Interviewer: An isoleucine lies on a strand of our target, a DUF2442 domain-containing protein from Alphaproteobacteria, right where a nanobody's loops converge.

The target is: MHPDVITVDVLEGYALLLTFANGEKRIFSVEPYLDRGIFRELRDPAYFRSVRAISGFVSWPHEQDFSPDTLYLKSVPATLPKALP

The starting nanobody is: QVQLQESGGGLVQSGGSLRLSCAASRNRVFFYEMGWYRQAPGNQRELVASIAYDGDTNYVDSVKGRFTISRDIAENTVYLQMNSLNPEDTAVYYCKGLRLLIASLKDYWGKGTQVTVSS

Backbone model:
């Protein structure tokens, strides 16, 4: 079981900066999900920005959501050690 | 597919300036970090400057104070302003982007643009 999301910030290019209850910050890309069912609506940049952290989930007004487990497992740390050689 | 394309290279006299641009082939693609690398004949490719998604920059010592990396987030473009150029800056300059995929980062490279600084 992974920590809850407590804040979400929108980055350009359909990415989310997430703060988890354990203090970790991670970046999650929504781009791979944008052609799947109700997630197609997220392609609209104005609608994408309406995302909120709710009850540990990330959710949009029309009930597109991601569980904290998905968000944690499918993201990368926001600060990576030495990203360039 | 996402491709990076450099422009702005050329021939310039010592003391001159050039501005390099690198544009992604699509908008709304997230890069964790973008940067400029250069390679002179007989040398290894080396980092020149990088800029992370949060605006944090890094420069190799030899260009500090002379080169400035910047980005236009809306245009998905990164720039390198190169001032006070000297012949040792002569190299092919490559754009690099680290693209976030599902739980992983992938390197994308441009084809390079030649910068030649004459004395």
């Amino acid at each position: 079981m992974h920590p809850d999301v407590i804040t979400v910030d929108v980055l350009e290019g359909y990415a989310l900066l997430l703060t988890f209850a354990n203090g970790e910050k991670r970046i999650f890309s929504v781009e791979p999900y944008l052609d799947r069912g109700i997630f197609r609506e997220l392609r609209d940049p104005a609608y994408f920005r309406s995302v909120r952290a709710i009850s540990g989930f990330v959710s949009w007004p029309h009930e597109q959501d991601f569980s904290p487990d998905t968000l944690y497992l499918k993201s990368v740390p926001a600060t990576l050690p030495k990203a360039l050689p | 597919q996402v491709q990076l394309q450099e422009s702005g290279g050329g021939l310039v006299q010592s003391g001159g300036s050039l501005r390099l641009s690198c544009a992604a082939s699509r908008n709304r693609v997230f890069f964790y970090e973008m940067g400029w690398y250069r390679q002179a004949p007989g040398n290894q490719r080396e980092l020149v400057a990088s800029i992370a998604y949060d605006g944090d920059t890094n420069y190799v010592d030899s260009v500090k104070g002379r080169f400035t990396i910047s980005r236009d987030i809306a245009e998905n473009t990164v720039y390198l302003q190169m001032n006070s150029l000297n012949p040792e800056d002569t190299a092919v300059y490559y754009c690099k982007g680290l693209r976030l995929l599902i739980a992983s980062l992938k390197d994308y490279w441009g084809k390079g643009t030649q910068v030649t600084v004459s004395s």

How should we read what follows?

Designer: Every structure is a model, and every verdict on binding is a prediction drawn from it, not a measurement. That isoleucine is the target's Ile27. Numbering is sequential, with no antibody scheme. Each step makes replacements in the baseline, the best nanobody so far.

Interviewer: Evaluate the effect of Phe30Leu, in CDR1.

Designer: Predicted affinity drops sharply. The phenylalanine spreads across the target's Leu11, Gly13, Ala15 and Ile27, while leucine keeps only Ala15. This largely nonpolar patch seems to need a broader side chain.

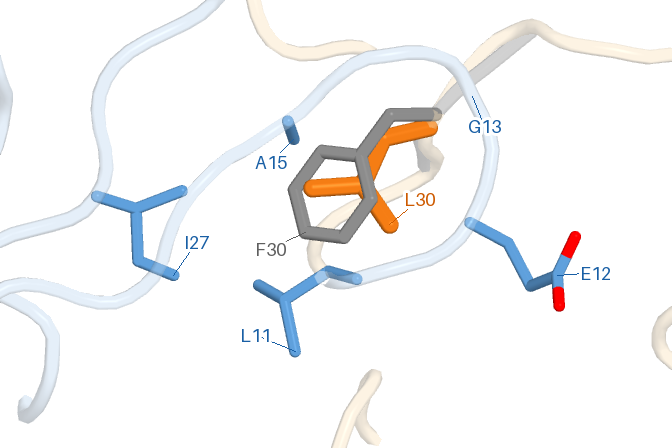
Phe30Leu near target Leu11, Gly13, Ala15 and Ile27, with the old side chain gray, the new one orange and target residues blue. In every panel, a dashed line is a polar contact in that particular model; a bond that most other predictions lack is treated as absent in the text.

Interviewer: What change is expected from Arg99Tyr with Leu105Gly, in CDR3?

Designer: A large decrease. Arg99 forms a salt bridge with the target's Glu31, and Leu105 only grazes its Leu80. The variant cannot be placed reliably. Losing the charge pair is a plausible cause, but glycine could also loosen the loop.

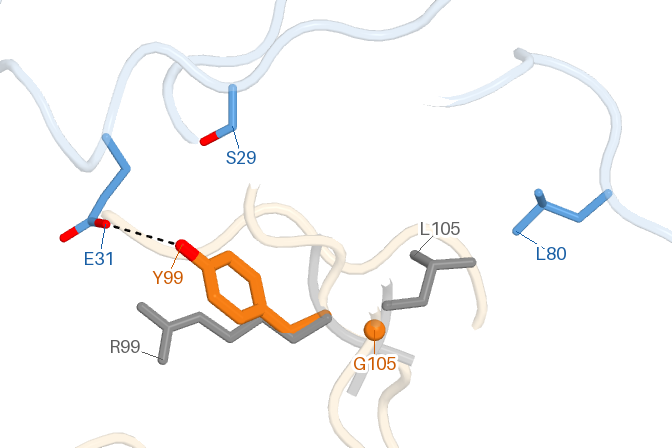
Arg99Tyr and Leu105Gly with target Ser29, Glu31 and Leu80.

Interviewer: Does binding rise after Tyr53Gly, in CDR2?

Designer: No, it is predicted to fall steeply. Tyr53 rests against the target's Leu11 and Ile27 and hydrogen-bonds to the backbone of its Ala78. With glycine, no dependable complex emerges, which suggests the ring is an anchor.

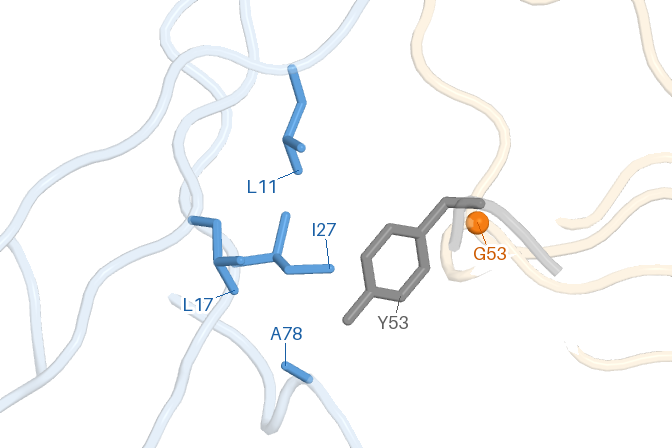
Tyr53Gly with target Leu11, Leu17, Ile27 and Ala78.

Interviewer: Do Phe30Trp, Tyr32Arg and Ser50Lys together favour binding or disfavour it?

Designer: They strongly disfavour it in the model, leaving the binding arrangement uncertain. Tyr32, in CDR1, ordinarily touches the target's Ile27, Ala78 and Leu80, and Ser50, in CDR2, meets its Leu84. Positive charges probably suit those nonpolar surroundings poorly, though the enlarged ring at 30 may contribute.

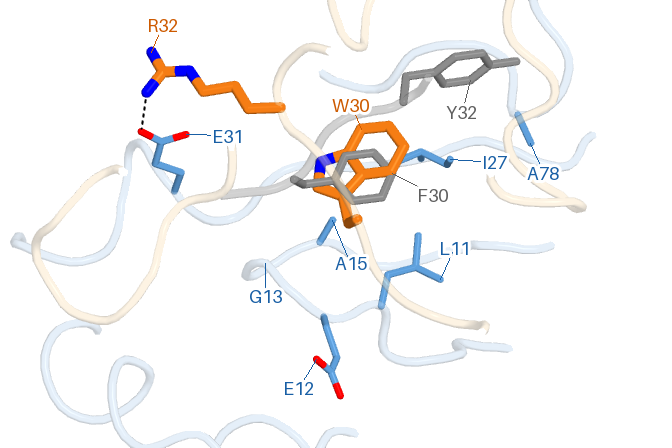
Phe30Trp and Tyr32Arg with target Leu11, Ala15, Ile27, Glu31 and Ala78.

Interviewer: Is the binder improved by Ser104Asn, in CDR3?

Designer: Apparently not; predicted binding stays about level. Either small polar residue merely brushes the target's Val76. The binder's Leu100 picks up target Phe28, to no evident benefit, and the baseline stands.

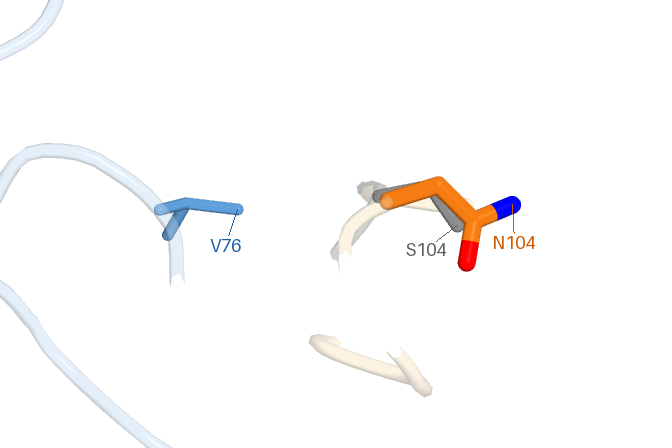
Ser104Asn beside target Val76.

Interviewer: How does Tyr53Trp affect affinity?

Designer: Predicted affinity increases. Tryptophan retains the contacts with target Leu11 and Ile27 and the hydrogen bond to Ala78's backbone, and now also presses against Leu17 and Ala78. The binder's Tyr32 gains contact with target Val76 and a bond to the backbone of Pro77. The larger ring seems to fill the space better while still offering a hydrogen-bond donor. Trp53 joins the baseline.

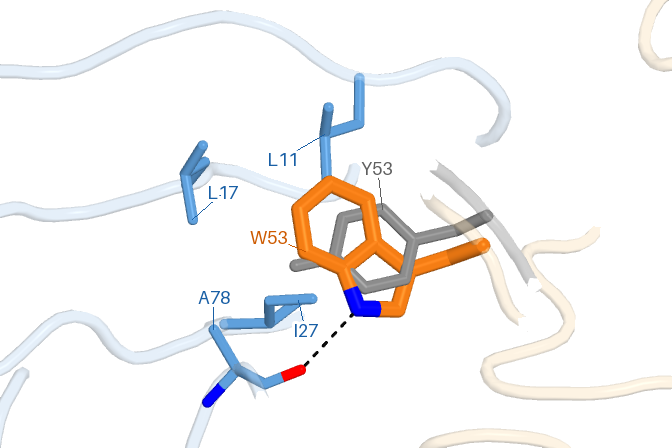
Tyr53Trp with target Leu11, Leu17, Ile27 and Ala78.

Interviewer: What is the expected change for Ala103Gly with Lys106Ile, in CDR3?

Designer: An increase. Glycine gives up alanine's side-chain contact with target Lys74 but keeps the hydrogen bond between their backbones. Position 106 has no lasting contact either way. Nearby, the binder's Leu100 gains target Phe28 and its Leu105 gains Val76. Perhaps the loop settles more closely, but neither replacement can be credited alone. Both carry forward.

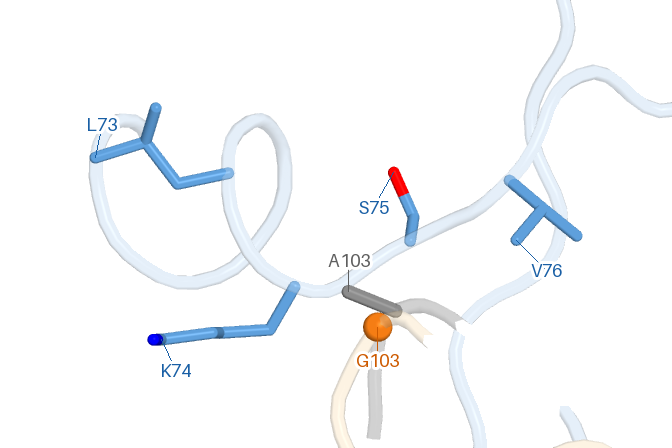
Ala103Gly with target Leu73, Lys74, Ser75 and Val76.

Interviewer: Determine whether binding rises after Arg28Tyr with Asp54Thr.

Designer: No, the prediction is that it falls. Arg28, in CDR1, lies along the target's Tyr14 and Pro45, whereas tyrosine reaches only Tyr14. A long, flexible side chain may fit better here. Position 54, in CDR2, holds no stable contact in either form, though an indirect effect is possible.

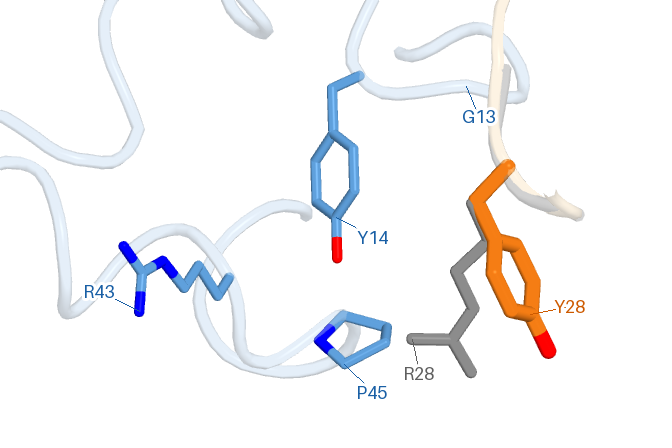
Arg28Tyr with target Gly13, Tyr14, Arg43 and Pro45.

Interviewer: Is Leu100Gln, in CDR3, favourable or unfavourable?

Designer: Unfavourable, by prediction. Leucine nestles against the target's Ile27, Phe28, Ser29 and Val76. Glutamine loses Phe28 but hydrogen-bonds to the backbone of Ile27, and the binder's Tyr32 adds contacts with target Pro77 and Thr79. Those gains apparently do not repay the cost of putting a polar amide among greasy neighbours.

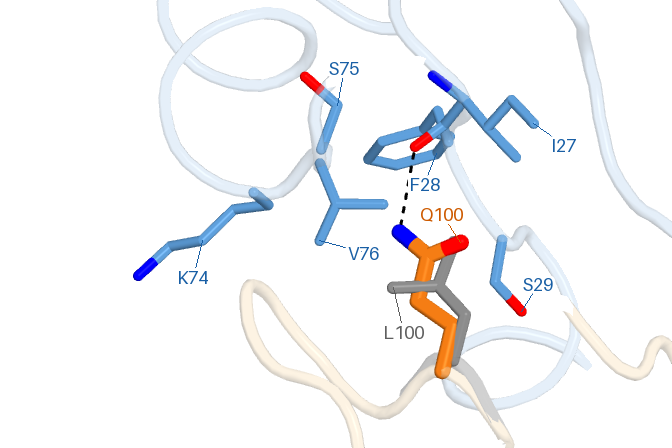
Leu100Gln with target Ile27, Phe28, Ser29 and Val76.

Interviewer: Do Arg28Ala and Phe30Met improve the binder?

Designer: It appears not; modelled binding worsens greatly. Alanine keeps target Tyr14 but loses Pro45. Methionine keeps Ala15 and Ile27 but loses Leu11 and Gly13. Both shrink CDR1's footprint, so the cost may be shared.

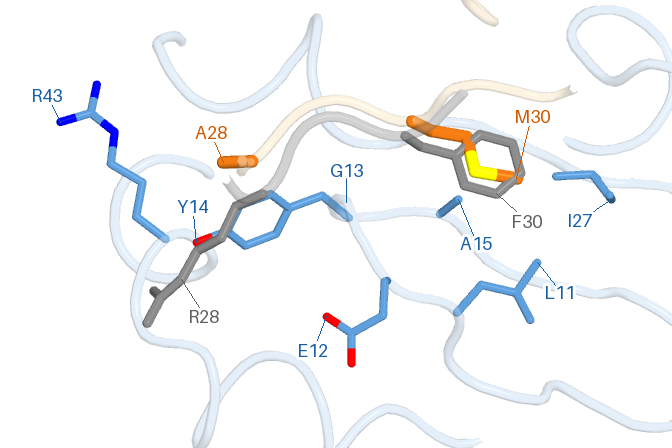
Arg28Ala and Phe30Met with target Leu11, Gly13, Tyr14, Ala15 and Ile27.

Interviewer: Evaluate Asp56Thr, Ile102Phe and Asp107Pro together.

Designer: Computed affinity increases. At 102, in CDR3, phenylalanine keeps isoleucine's contacts with target Pro32 and Tyr33 and trades Lys74 for Arg36. Such neighbours generally suit an aromatic ring. The binder's Leu100 also gains a backbone hydrogen bond to target Ser29. Thr56, in CDR2, gives up a salt bridge to target Lys82, and position 107 stays off the interface. The ring is a tempting explanation, but its effect is not isolated. All three enter the baseline.

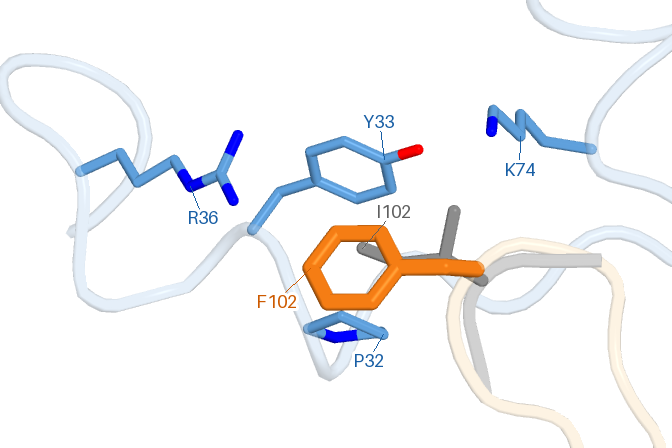
Ile102Phe with target Pro32, Tyr33, Arg36 and Lys74.

Interviewer: What should we expect from Arg26Leu with Val29Gly, in CDR1?

Designer: A decrease in predicted affinity. Leucine cannot maintain Arg26's salt bridge to target Glu31, while position 29 skims target Gly13 and Glu31 either way. The binder's Arg28 shifts to pair with Glu31 and Asp35 and touch Leu34, leaving Pro45, and its Phe30 loses Gly13. The new salt bridges do not seem to make up for the rearranged loop.

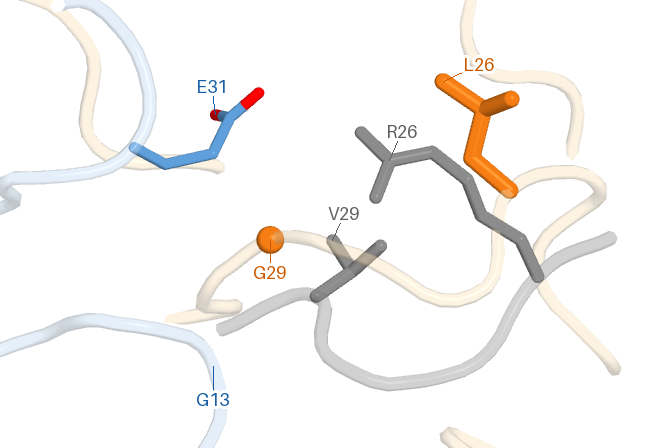
Arg26Leu and Val29Gly with target Gly13 and Glu31.

Interviewer: Does binding rise with Tyr32Phe, Arg99Leu and Leu100Gln?

Designer: No, modelled binding falls. Phe32 preserves the ring's contacts but, lacking a hydroxyl, forfeits the hydrogen bonds to the target backbone at Pro77, Ala78 and Leu80. Leu99 drops the salt bridge to Glu31. Gln100 bonds to the backbone of target Ile27, Ser29 and Lys74, yet no longer nestles against Ile27 or Phe28. The binder's Leu105 gains target Leu80. Glutamine is already unfavourable alone, so the other two costs remain uncertain.

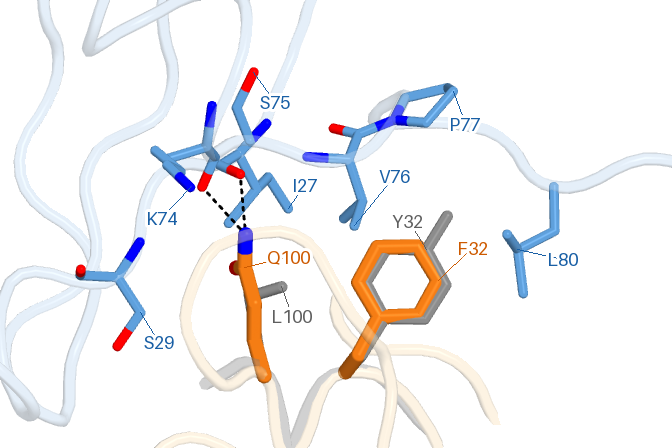
Tyr32Phe and Leu100Gln with target Ile27, Ser29, Lys74, Val76, Pro77 and Leu80.

Interviewer: Do Arg26Gly and Leu101Pro favour binding or disfavour it?

Designer: The model says they disfavour it. Glycine removes the salt bridge from 26 to target Glu31. Leu101, in CDR3, leans on target Pro32, which proline hardly reaches, and the neighbouring Leu100 loses target Phe28. Either the missing charge or a constrained loop could be responsible.

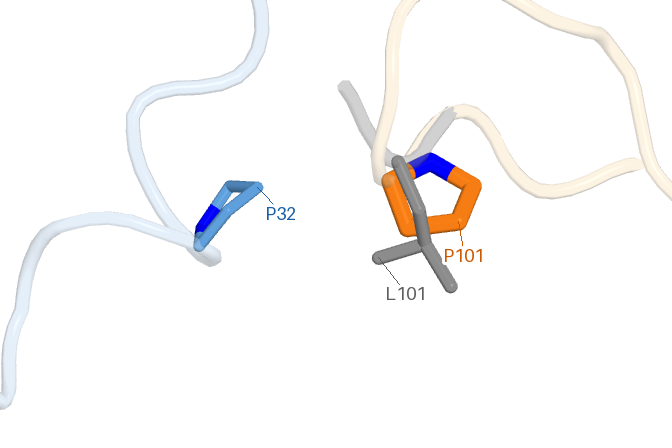
Arg26Gly and Leu101Pro, in a close-up around target Pro32.

Interviewer: Is the current baseline improved by Phe30Leu?

Designer: Seemingly not; predicted binding weakens, though less drastically than in the starting design. Leucine again holds only target Ala15, and the binder's Leu100 loses its backbone bond to target Ser29. The preference for phenylalanine thus appears in both settings.

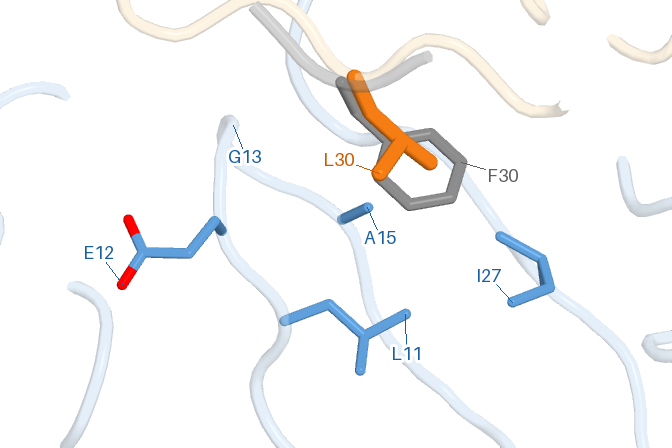
Phe30Leu with target Leu11, Gly13, Ala15 and Ile27.

Interviewer: What is the effect of Phe30Trp, Asn58Tyr and Lys96His?

Designer: Predicted affinity decreases sharply. Tryptophan touches the same target residues as phenylalanine. Tyr58, in CDR2, comes faintly into contact with target Lys82, while His96, in CDR3, loses a marginal contact with Pro85. The binder's Leu100 also loses its bond to target Ser29. These modest differences do not explain so large a drop.

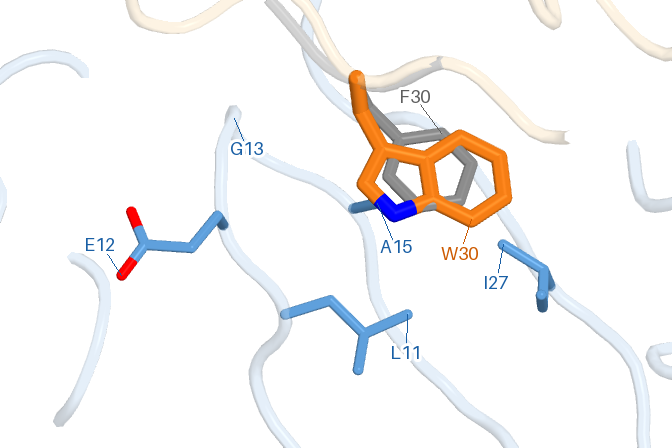
Phe30Trp with target Leu11, Gly13, Ala15 and Ile27.

Interviewer: What change is expected from Arg28Lys, Tyr32Leu and Trp53Ile?

Designer: A large decrease. Lys28 leaves target Tyr14 and Pro45 and only grazes Glu31. Leu32 keeps Ile27 and Leu80 but makes none of tyrosine's backbone bonds. Ile53 scarcely reaches Leu11, Glu12 and Ile27, and loses the bond to Ala78. The disturbance spreads: the binder's Arg26 loses target Glu31, its Phe30 swaps Leu11 for Glu31, and its Leu100 loses Phe28. Nonpolar character alone seems a poor substitute for the rings, though the replacements cannot be separated.

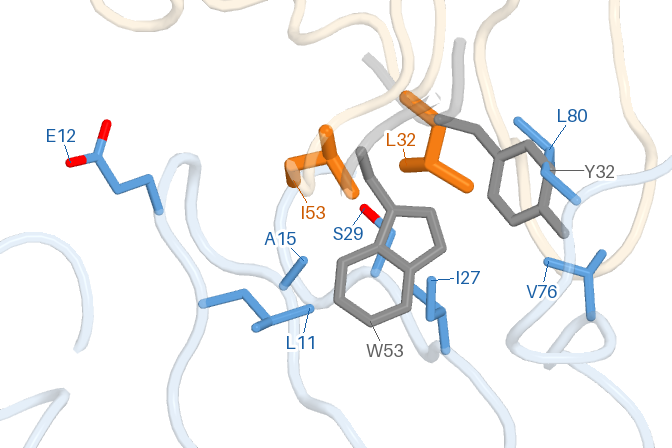
Tyr32Leu and Trp53Ile with target Leu11, Glu12, Ile27, Val76 and Leu80.

Interviewer: Which design comes out best overall?

Designer: The baseline carrying Tyr53Trp, Asp56Thr, Ile102Phe, Ala103Gly, Lys106Ile and Asp107Pro. It is predicted to bind far better than the start, with a confidently modelled interface.

Its sequence is: QVQLQESGGGLVQSGGSLRLSCAASRNRVFFYEMGWYRQAPGNQRELVASIAWDGTTNYVDSVKGRFTISRDIAENTVYLQMNSLNPEDTAVYYCKGLRLLFGSLIPYWGKGTQVTVSS

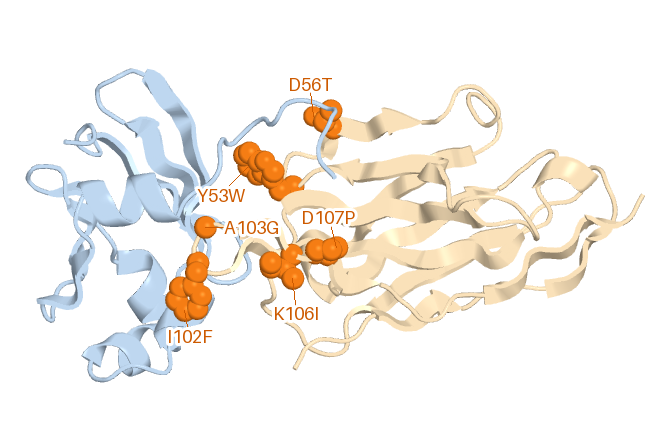
The whole final complex, with the target pale blue, the binder pale orange and side chains that differ from the start as orange spheres.

Interviewer: So what does this target want from a binder?

Designer: The predictions favour aromatic rings around the target's Ile27. The binder's Phe30 covers the patch from Leu11 to Ala15, while Tyr32 and Trp53 combine nonpolar contact with hydrogen bonds to the target backbone around Ala78. They also favour a nonpolar leucine at 100, against Ile27, Phe28 and Val76.

The evidence elsewhere comes from combined replacements and is less certain. It favours arginines at 26 and 99 facing target Glu31, arginine at 28 along Tyr14 and Pro45, Leu101 and Phe102 around Pro32, and glycine at 103 bonded to the backbone of Lys74.

The predictions argue against shrinking the rings, removing those arginines, or placing polar or charged side chains on the nonpolar centre. Extra bulk is not a general remedy: tryptophan helps at 53, but at 30 it appears only in much poorer variants.